# Nanobody variants against a DUF6292 domain-containing protein

The target is a DUF6292 domain-containing protein from Pseudonocardiaceae.

Target sequence: MDADTTDDLSRGLAAYVHAVAKALDVPVEGTTCEVSDTATAYLALATRLANYPDHDLMLVWSEQHGWEAAVETEPGVVTEVIAYFGDEPLPEPGQVLAFVRAIVEGRHWGGSRPTFSTVDNRRELAARSSRYITGRDSDT

Starting nanobody, numbered sequentially along the chain: QVQLVESGGGLVQAGGSLRLSCAASGFTSSILGTYWYRQAPGKEREWVAAIAANIDWTEYADSVKGRFTISRDNAKNTVYLQMNSLKPEDTAVYYCYVLSRRIYWGQGTQVTVSA

Here is the predicted structure of the unmutated complex.
Amino acid sequence: MDADTTDDLSRGLAAYVHAVAKALDVPVEGTTCEVSDTATAYLALATRLANYPDHDLMLVWSEQHGWEAAVETEPGVVTEVIAYFGDEPLPEPGQVLAFVRAIVEGRHWGGSRPTFSTVDNRRELAARSSRYITGRDSDT
Amino acid sequence: QVQLVESGGGLVQAGGSLRLSCAASGFTSSILGTYWYRQAPGKEREWVAAIAANIDWTEYADSVKGRFTISRDNAKNTVYLQMNSLKPEDTAVYYCYVLSRRIYWGQGTQVTVSA
């Protein structure tokens, strides 16, 4: 029923995730983004935590919970959530960078896992993420 | 191998200006951002300003907004902190640090603002 909204969200979310990846120096190959029955994204980070030196750090996004930071304790199998960004599903890329910095510093960030309404949320997400589609003229 | 060198500190009268530099060398991994912290005698270290390496993004502590400006020169791997309208309460050791694969700290530079 929401074919146009799903297409709009797919383009906007991919552009948004790319902008976040740029802030974190994650190449496109280190990202995934999927909009289907659920909307999700994933970034594989090169930065590691001092207290988890042998585990990959990642960012996971979902329309229901926003950004979360996690470590992969078993390759491809087990993840442990370190922190949730909080009550903003689409923070600016610089705020996501600040979130990663806080985690690397060992500072507490945010609180419990947020839950965003998934009823009629996609038009707003698509509209908000669409600003990143035109970001090619921003530079230096 | 990794080095962060702060410079530009010194003694200045209230109302004056200083420009701090943080020069980075020896990094083999990408720098994600550079940050200024300061620590006054008897106080905890506090964040002052931040600049992202890969996007146009800066942030400032409320106490310095409008007076301090952070900038970068990517060709020189150097981040600057322009400090204007200095006050005695800005007196501190100023540290830069760099987020890369992990955090790297400089050794600090003293800023003293006389009344």

All structures and binding changes here are computed predictions, not laboratory measurements.

## Variant 1

Q: The starting nanobody is the reference. What does S30N+W57A+R101Y, one mutation per CDR, do to it?

A: It is predicted to bind far worse, with no reliable pose. In the reference, binder S30 hydrogen-bonds to target D25, W57 lies against target E92, G94 and Q95, and binder R101 pairs backbones with target R48. Losing the broad tryptophan ring could be costly, but no mutation is isolated.

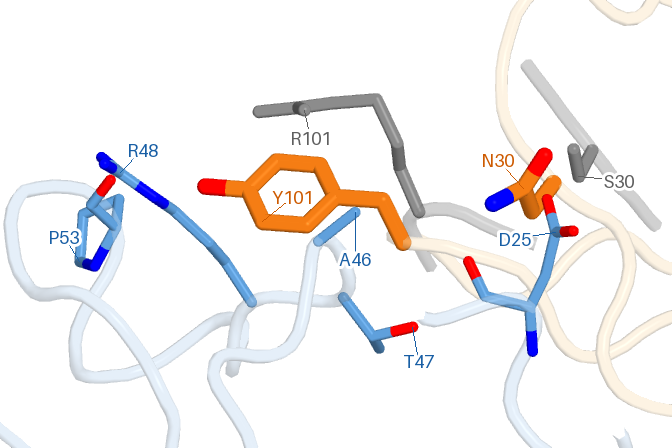
R101Y and S30N overlaid on the reference pose near target D25, T47 and R48, with old side chains gray, new ones orange and target residues blue. Each close-up shows one of several predicted models, with close polar atoms joined by dashes; the text follows the consensus of the predictions, so the two can differ.

## Variant 2

Q: How does Y35S+I55P, in CDR1 and CDR2, fare?

A: It comes out far behind in the prediction and finds no dependable placement. Binder Y35 normally rests against target R101, and I55 against target K22, A23 and P93. Serine removes a ring and proline constrains the backbone, so either could be responsible.

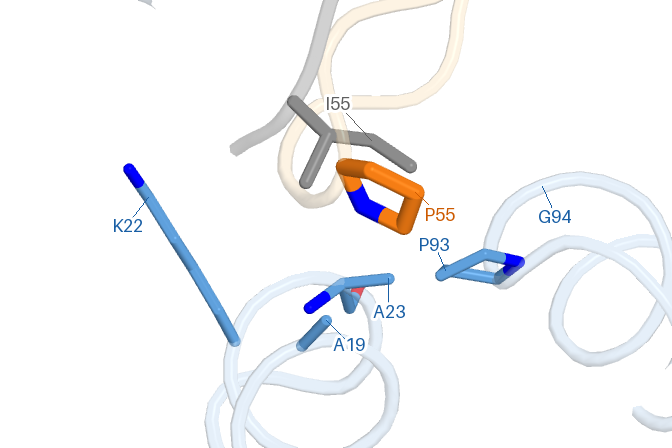
I55P overlaid on the reference pose beside target K22, A23 and P93.

## Variant 3

Q: What follows from N54K in CDR2 plus R101N in CDR3?

A: The pair is predicted to boost binding and becomes the reference. Binder N54 only grazed the target, whereas K54 settles against target A23 and the acidic D25. Binder N101 keeps the backbone hydrogen bond with target R48 without putting a positive charge beside it. Both changes plausibly improve the charge match, though their shares are unknown.

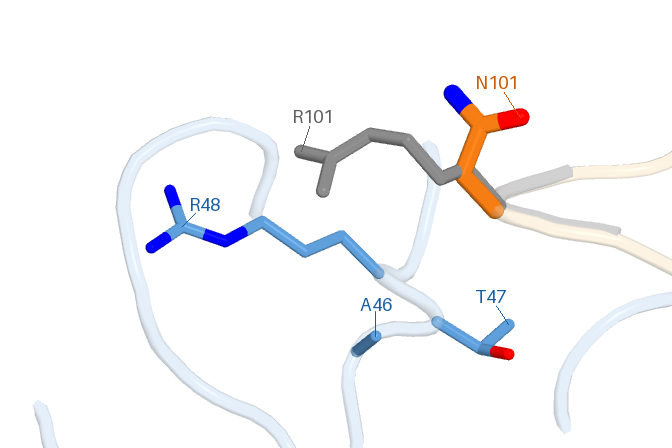
R101N beside target A46, T47 and R48.

## Variant 4

Q: What happens with L32Q in CDR1 and N101L in CDR3?

A: This variant is predicted to bind far worse, and its pose is uncertain. Glutamine puts a polar group where binder L32 made a hydrophobic contact with target L24. Leucine at 101 could in principle keep the backbone bond to target R48, but may suit that polar setting poorly.

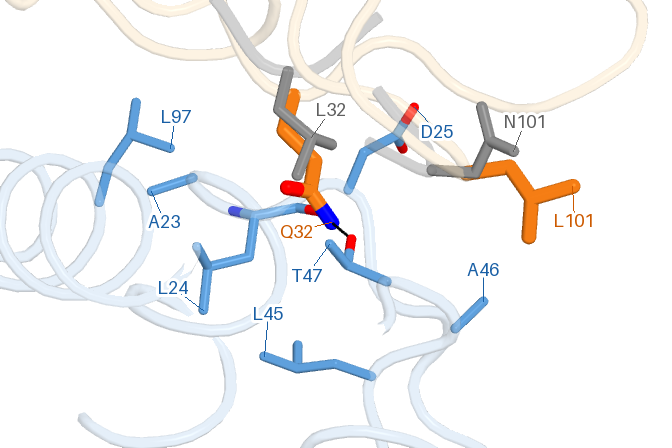
L32Q and N101L among target L24, D25, A46 and T47.

## Variant 5

Q: How does L32V+R102A, again in CDR1 and CDR3, compare?

A: It is predicted to diminish binding sharply, leaving no trustworthy pose. Valine is hydrophobic but shorter than leucine and may not reach target L24. Binder R102 only brushed target T47, which makes position 32 the more natural suspect.

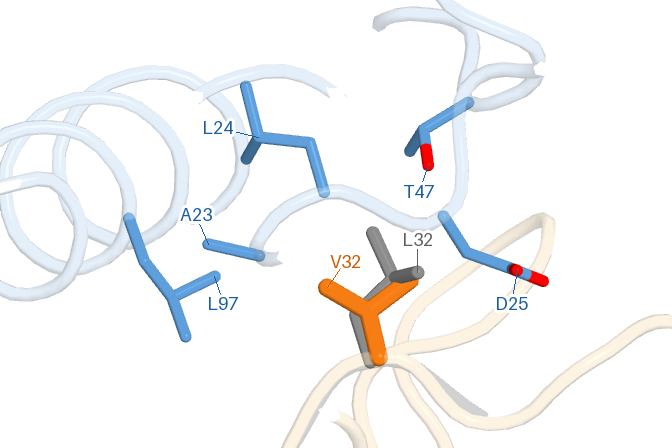
L32V near target A23, L24 and L97.

## Variant 6

Q: What is the effect of Y35I in CDR1 with A52I in CDR2?

A: The variant falls far behind in the prediction, without a settled binding mode. Isoleucine lacks the flat face that binder Y35 offers target R101. Binder A52 just reaches target L97, and a larger branched residue might crowd that spot.

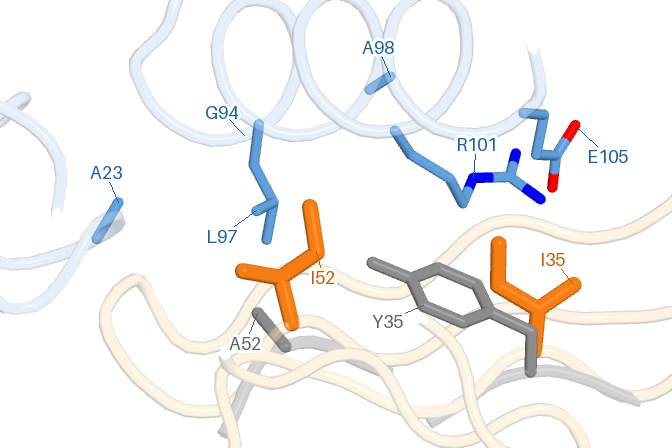
Y35I and A52I overlaid on the reference pose near target L97, A98 and R101.

## Variant 7

Q: What does S30K+K54D+I103Y do across the three CDRs?

A: It is predicted to bind much worse, and cannot be placed with confidence. The binder loses the S30 hydroxyl that bonded to target D25, and D54 would bring a negative charge near that same acid. Tyrosine may also be too bulky where binder I103 meets target V104 and E105.

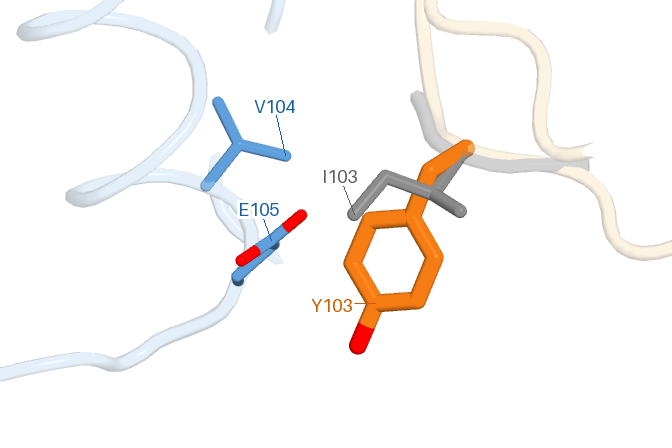
I103Y overlaid on the reference pose beside target V104 and E105.

## Variant 8

Q: How does L32I in CDR1 fare with I55T+E59D in CDR2?

A: The combination is predicted to diminish binding greatly, with no clear pose. Isoleucine branches closer to the backbone than leucine, which may spoil the fit with target L24. Threonine offers target A23 and P93 less hydrophobic surface, while binder E59 had only marginal contact with target A98.

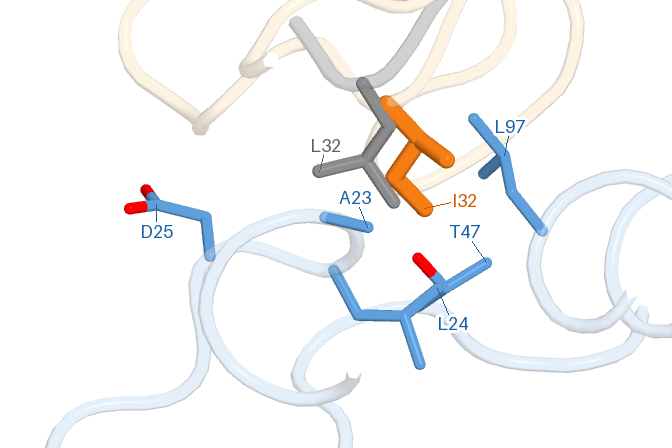
L32I overlaid on the reference pose near target A23, L24 and L97.

## Variant 9

Q: What comes of Y35A in CDR1 plus R102E in CDR3?

A: It comes out far behind in the prediction and has no reliable pose. Alanine removes the ring that met target R101, as serine and isoleucine did. The charge reversal at binder 102, on the fringe near target T47, may also contribute.

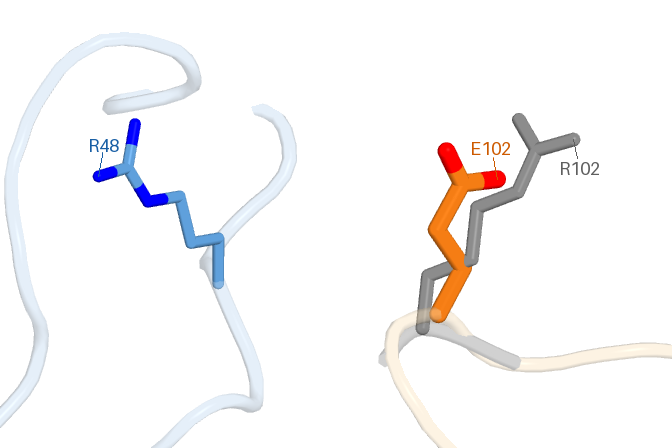
R102E overlaid on the reference pose near target R48.

## Variant 10

Q: What about Y35F in CDR1 with Y97T+I103V in CDR3?

A: This variant is predicted to bind better and becomes the reference. Binder F35 still lies against target R101, suggesting that the hydroxyl is dispensable. T97 gives up tyrosine's contact and hydrogen bond with target E105 but bonds to target R101, which V103 now touches alongside V104 and E105.

Elsewhere, binder Y37 loses its hydrogen bond to target R101, and W57 trades packing against target E92 for a hydrogen bond. A better fit around the target arginine may explain the gain, but no single mutation can be credited.

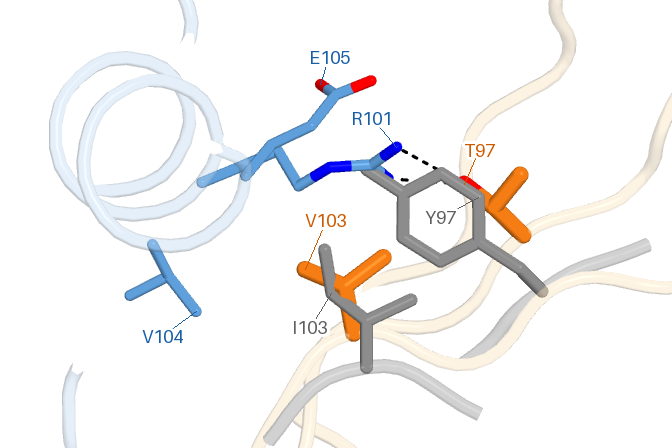
I103V and Y97T beside target R101, V104 and E105.

## Variant 11

Q: How does L32N+I55M, in CDR1 and CDR2, perform?

A: It is predicted to bind far worse, with its placement unresolved. Asparagine is a short, polar partner for target L24. Methionine stays hydrophobic but may fill the space by target K22, A23 and P93 less neatly than isoleucine.

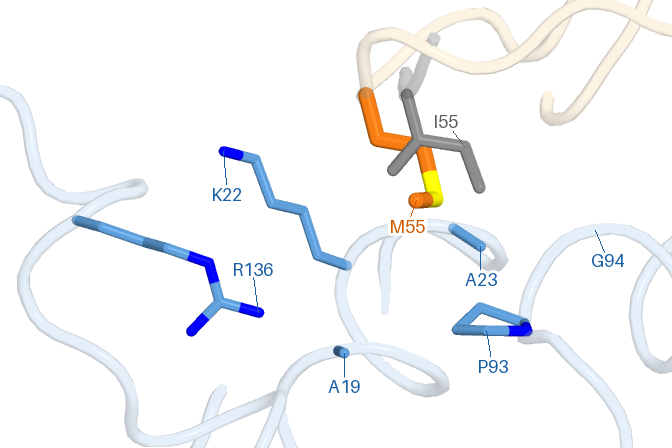
I55M near target K22, A23 and P93.

## Variant 12

Q: What does T97S+V103I do within CDR3?

A: It comes out ahead in the prediction and is carried forward as the reference. Binder S97 keeps the hydrogen bond to target R101 without threonine's packing, and I103 touches the same target residues as valine: R101, V104 and E105. Binder D56 gains contact with target T140, while W57 loses its bond to target E92. These shifts do not clearly explain the gain.

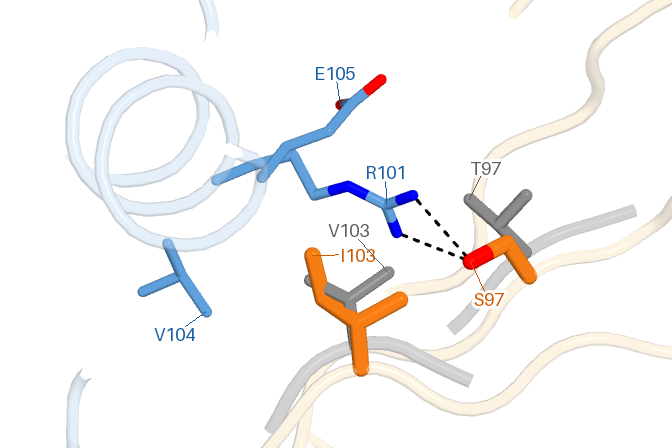
V103I and T97S next to target R101, V104 and E105.

## Variant 13

Q: What results from L32I in CDR1 with L99A+I103V in CDR3?

A: The set is predicted to diminish binding severely, and no convincing pose emerges. Alanine removes most of the side chain that binder L99 lays across target R101 and V104, while L32I reshapes the contact with target L24. Valine at 103 was tolerated in variant 10, so the other two are likelier causes.

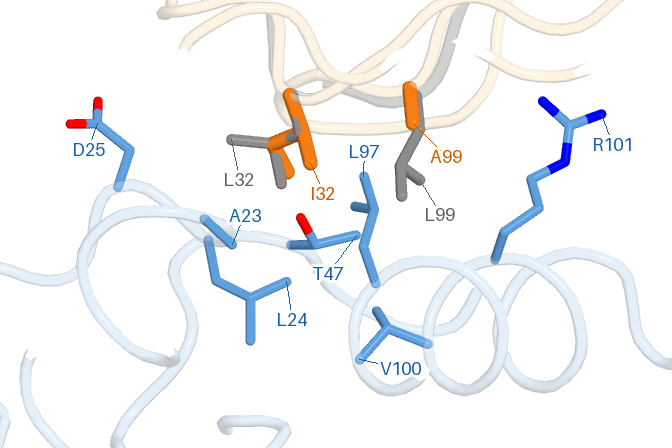
L32I and L99A overlaid on the reference pose near target L24, L97, V100 and R101.

## Variant 14

Q: And L32I with S97Y+I103V in CDR3?

A: It is predicted to bind far worse. Binder I32 still meets target L24, Y97 lies against target R101 and E105 and bonds to the former's backbone, and W57 gains target L97. Binder V103, however, retains only target V104.

The contacts do not account for so large a drop. Y97 and V103 each appeared in an earlier reference, which casts suspicion on L32I without isolating it.

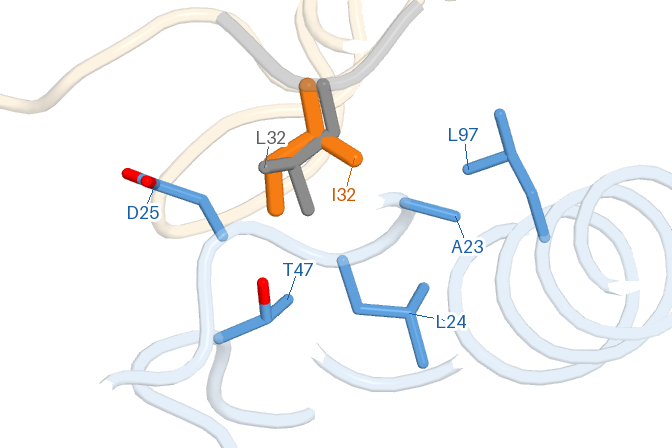
L32I beside target A23, L24 and L97.

## Variant 15

Q: How does F35Q in CDR1 fare with I103Y in CDR3?

A: The pair lands far behind in the prediction, with no dependable pose. Glutamine removes the binder's aromatic face from target R101, and tyrosine may crowd target V104 and E105. Both readings agree with earlier variants.

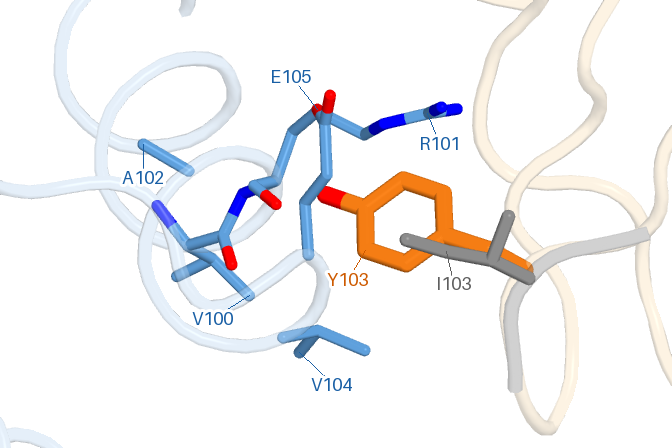
I103Y overlaid on the reference pose near target R101, V104 and E105.

## Variant 16

Q: What does L99N+N101D do in CDR3?

A: It is predicted to bind much worse. Binder N99 keeps target R101 but loses the hydrophobic V104. Binder D101 loses the backbone bond to target R48 and only skims T47, so an opposite charge does not secure that pairing. Binder Y37 and D56 also lose packing against target R101 and T140 respectively, although K54 gains target K22.

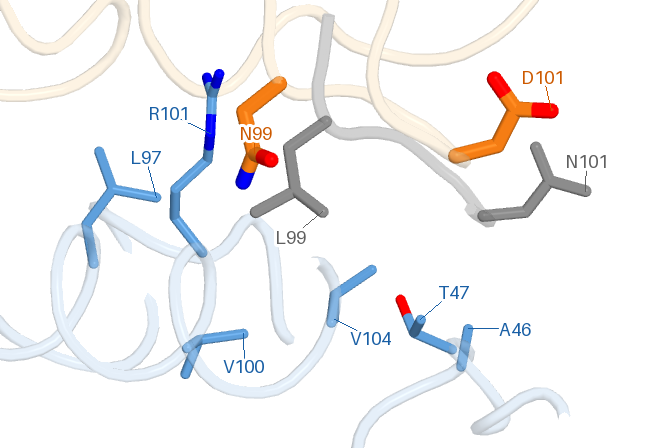
L99N and N101D near target T47, R101 and V104.

## Variant 17

Q: What is the effect of D56N+E59D in CDR2?

A: Predicted binding is essentially unchanged, and the reference stays. Binder N56 still touches target T140 but lacks aspartate's backbone hydrogen bond to it. D59 loses glutamate's faint contact with target Q95. Both interactions therefore seem peripheral.

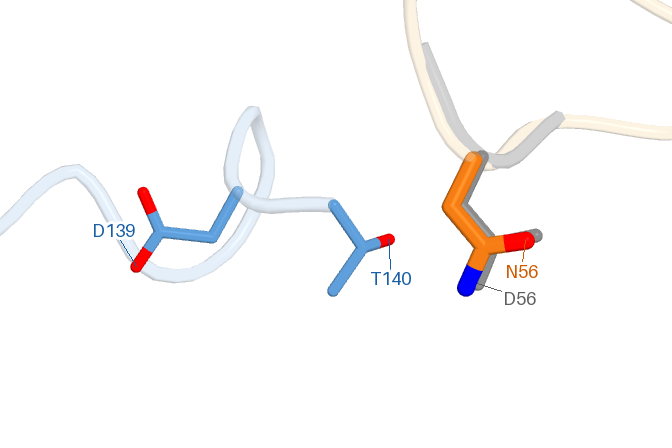
D56N beside target D139 and T140.

## Variant 18

Q: How does I55Q in CDR2 fare with R102Y in CDR3?

A: This variant is predicted to bind worse. Binder Q55 keeps target P93 and bonds to the backbone of target G94, but gives up K22 and A23. Y102 makes no lasting contact, the binder's backbone bond from N101 to target R48 disappears, and D56 no longer rests on target T140. The new hydrogen bond apparently cannot offset these losses.

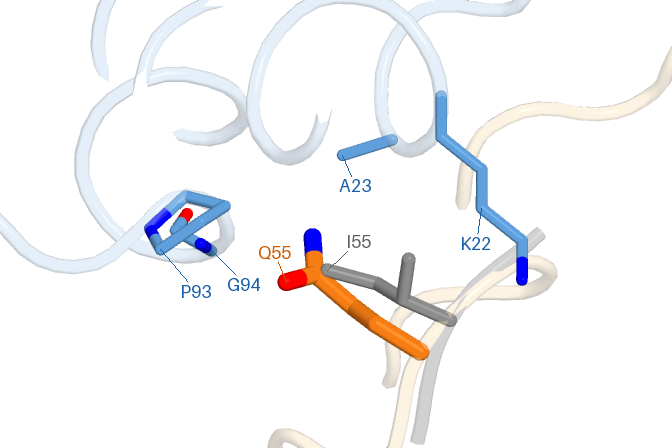
I55Q among target K22, A23, P93 and G94.

## What this target wants from a binder

The best design is variant 12, which carries Y35F+N54K+Y97S+R101N relative to the start. It is predicted to bind far better than the starting nanobody, with a confidently modelled interface.

Final sequence: QVQLVESGGGLVQAGGSLRLSCAASGFTSSILGTFWYRQAPGKEREWVAAIAAKIDWTEYADSVKGRFTISRDNAKNTVYLQMNSLKPEDTAVYYCSVLSNRIYWGQGTQVTVSA

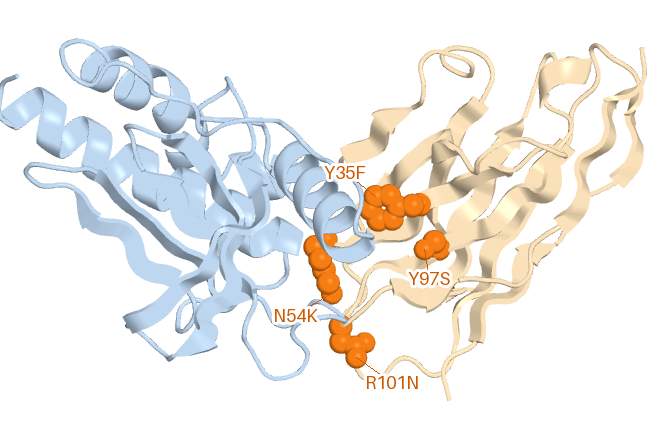
The final complex, with the target pale blue, the binder pale orange and side chains that differ from the start as orange spheres.

Mutations always came in groups, so each preference is an inference. Around the target helix bearing R101, V104 and E105, the predictions favor an aromatic ring at binder 35, a small hydroxyl side chain at 97, leucine at 99 and isoleucine or valine at 103. Framework Y37, never mutated, hydrogen-bonds to target R101 and E105.

At target K22 to D25, they favor binder S30 and K54 beside the acid, L32 against target L24, and I55 spanning from target A23 to P93, with W57 nearby on target G94. Along the target's T47 and R48 loop, they favor backbone hydrogen bonds from binder S100 and a neutral, polar N101. Binder 56 and 59 tolerate conservative changes.

The predictions argue against replacing binder L32 or I55, even with similar residues, and against removing the ring at 35, shrinking 99 or putting tyrosine at 103. Every variant replacing binder R102 also fell behind, despite its slight contact. Like charges facing target D25 or R48 appear best avoided.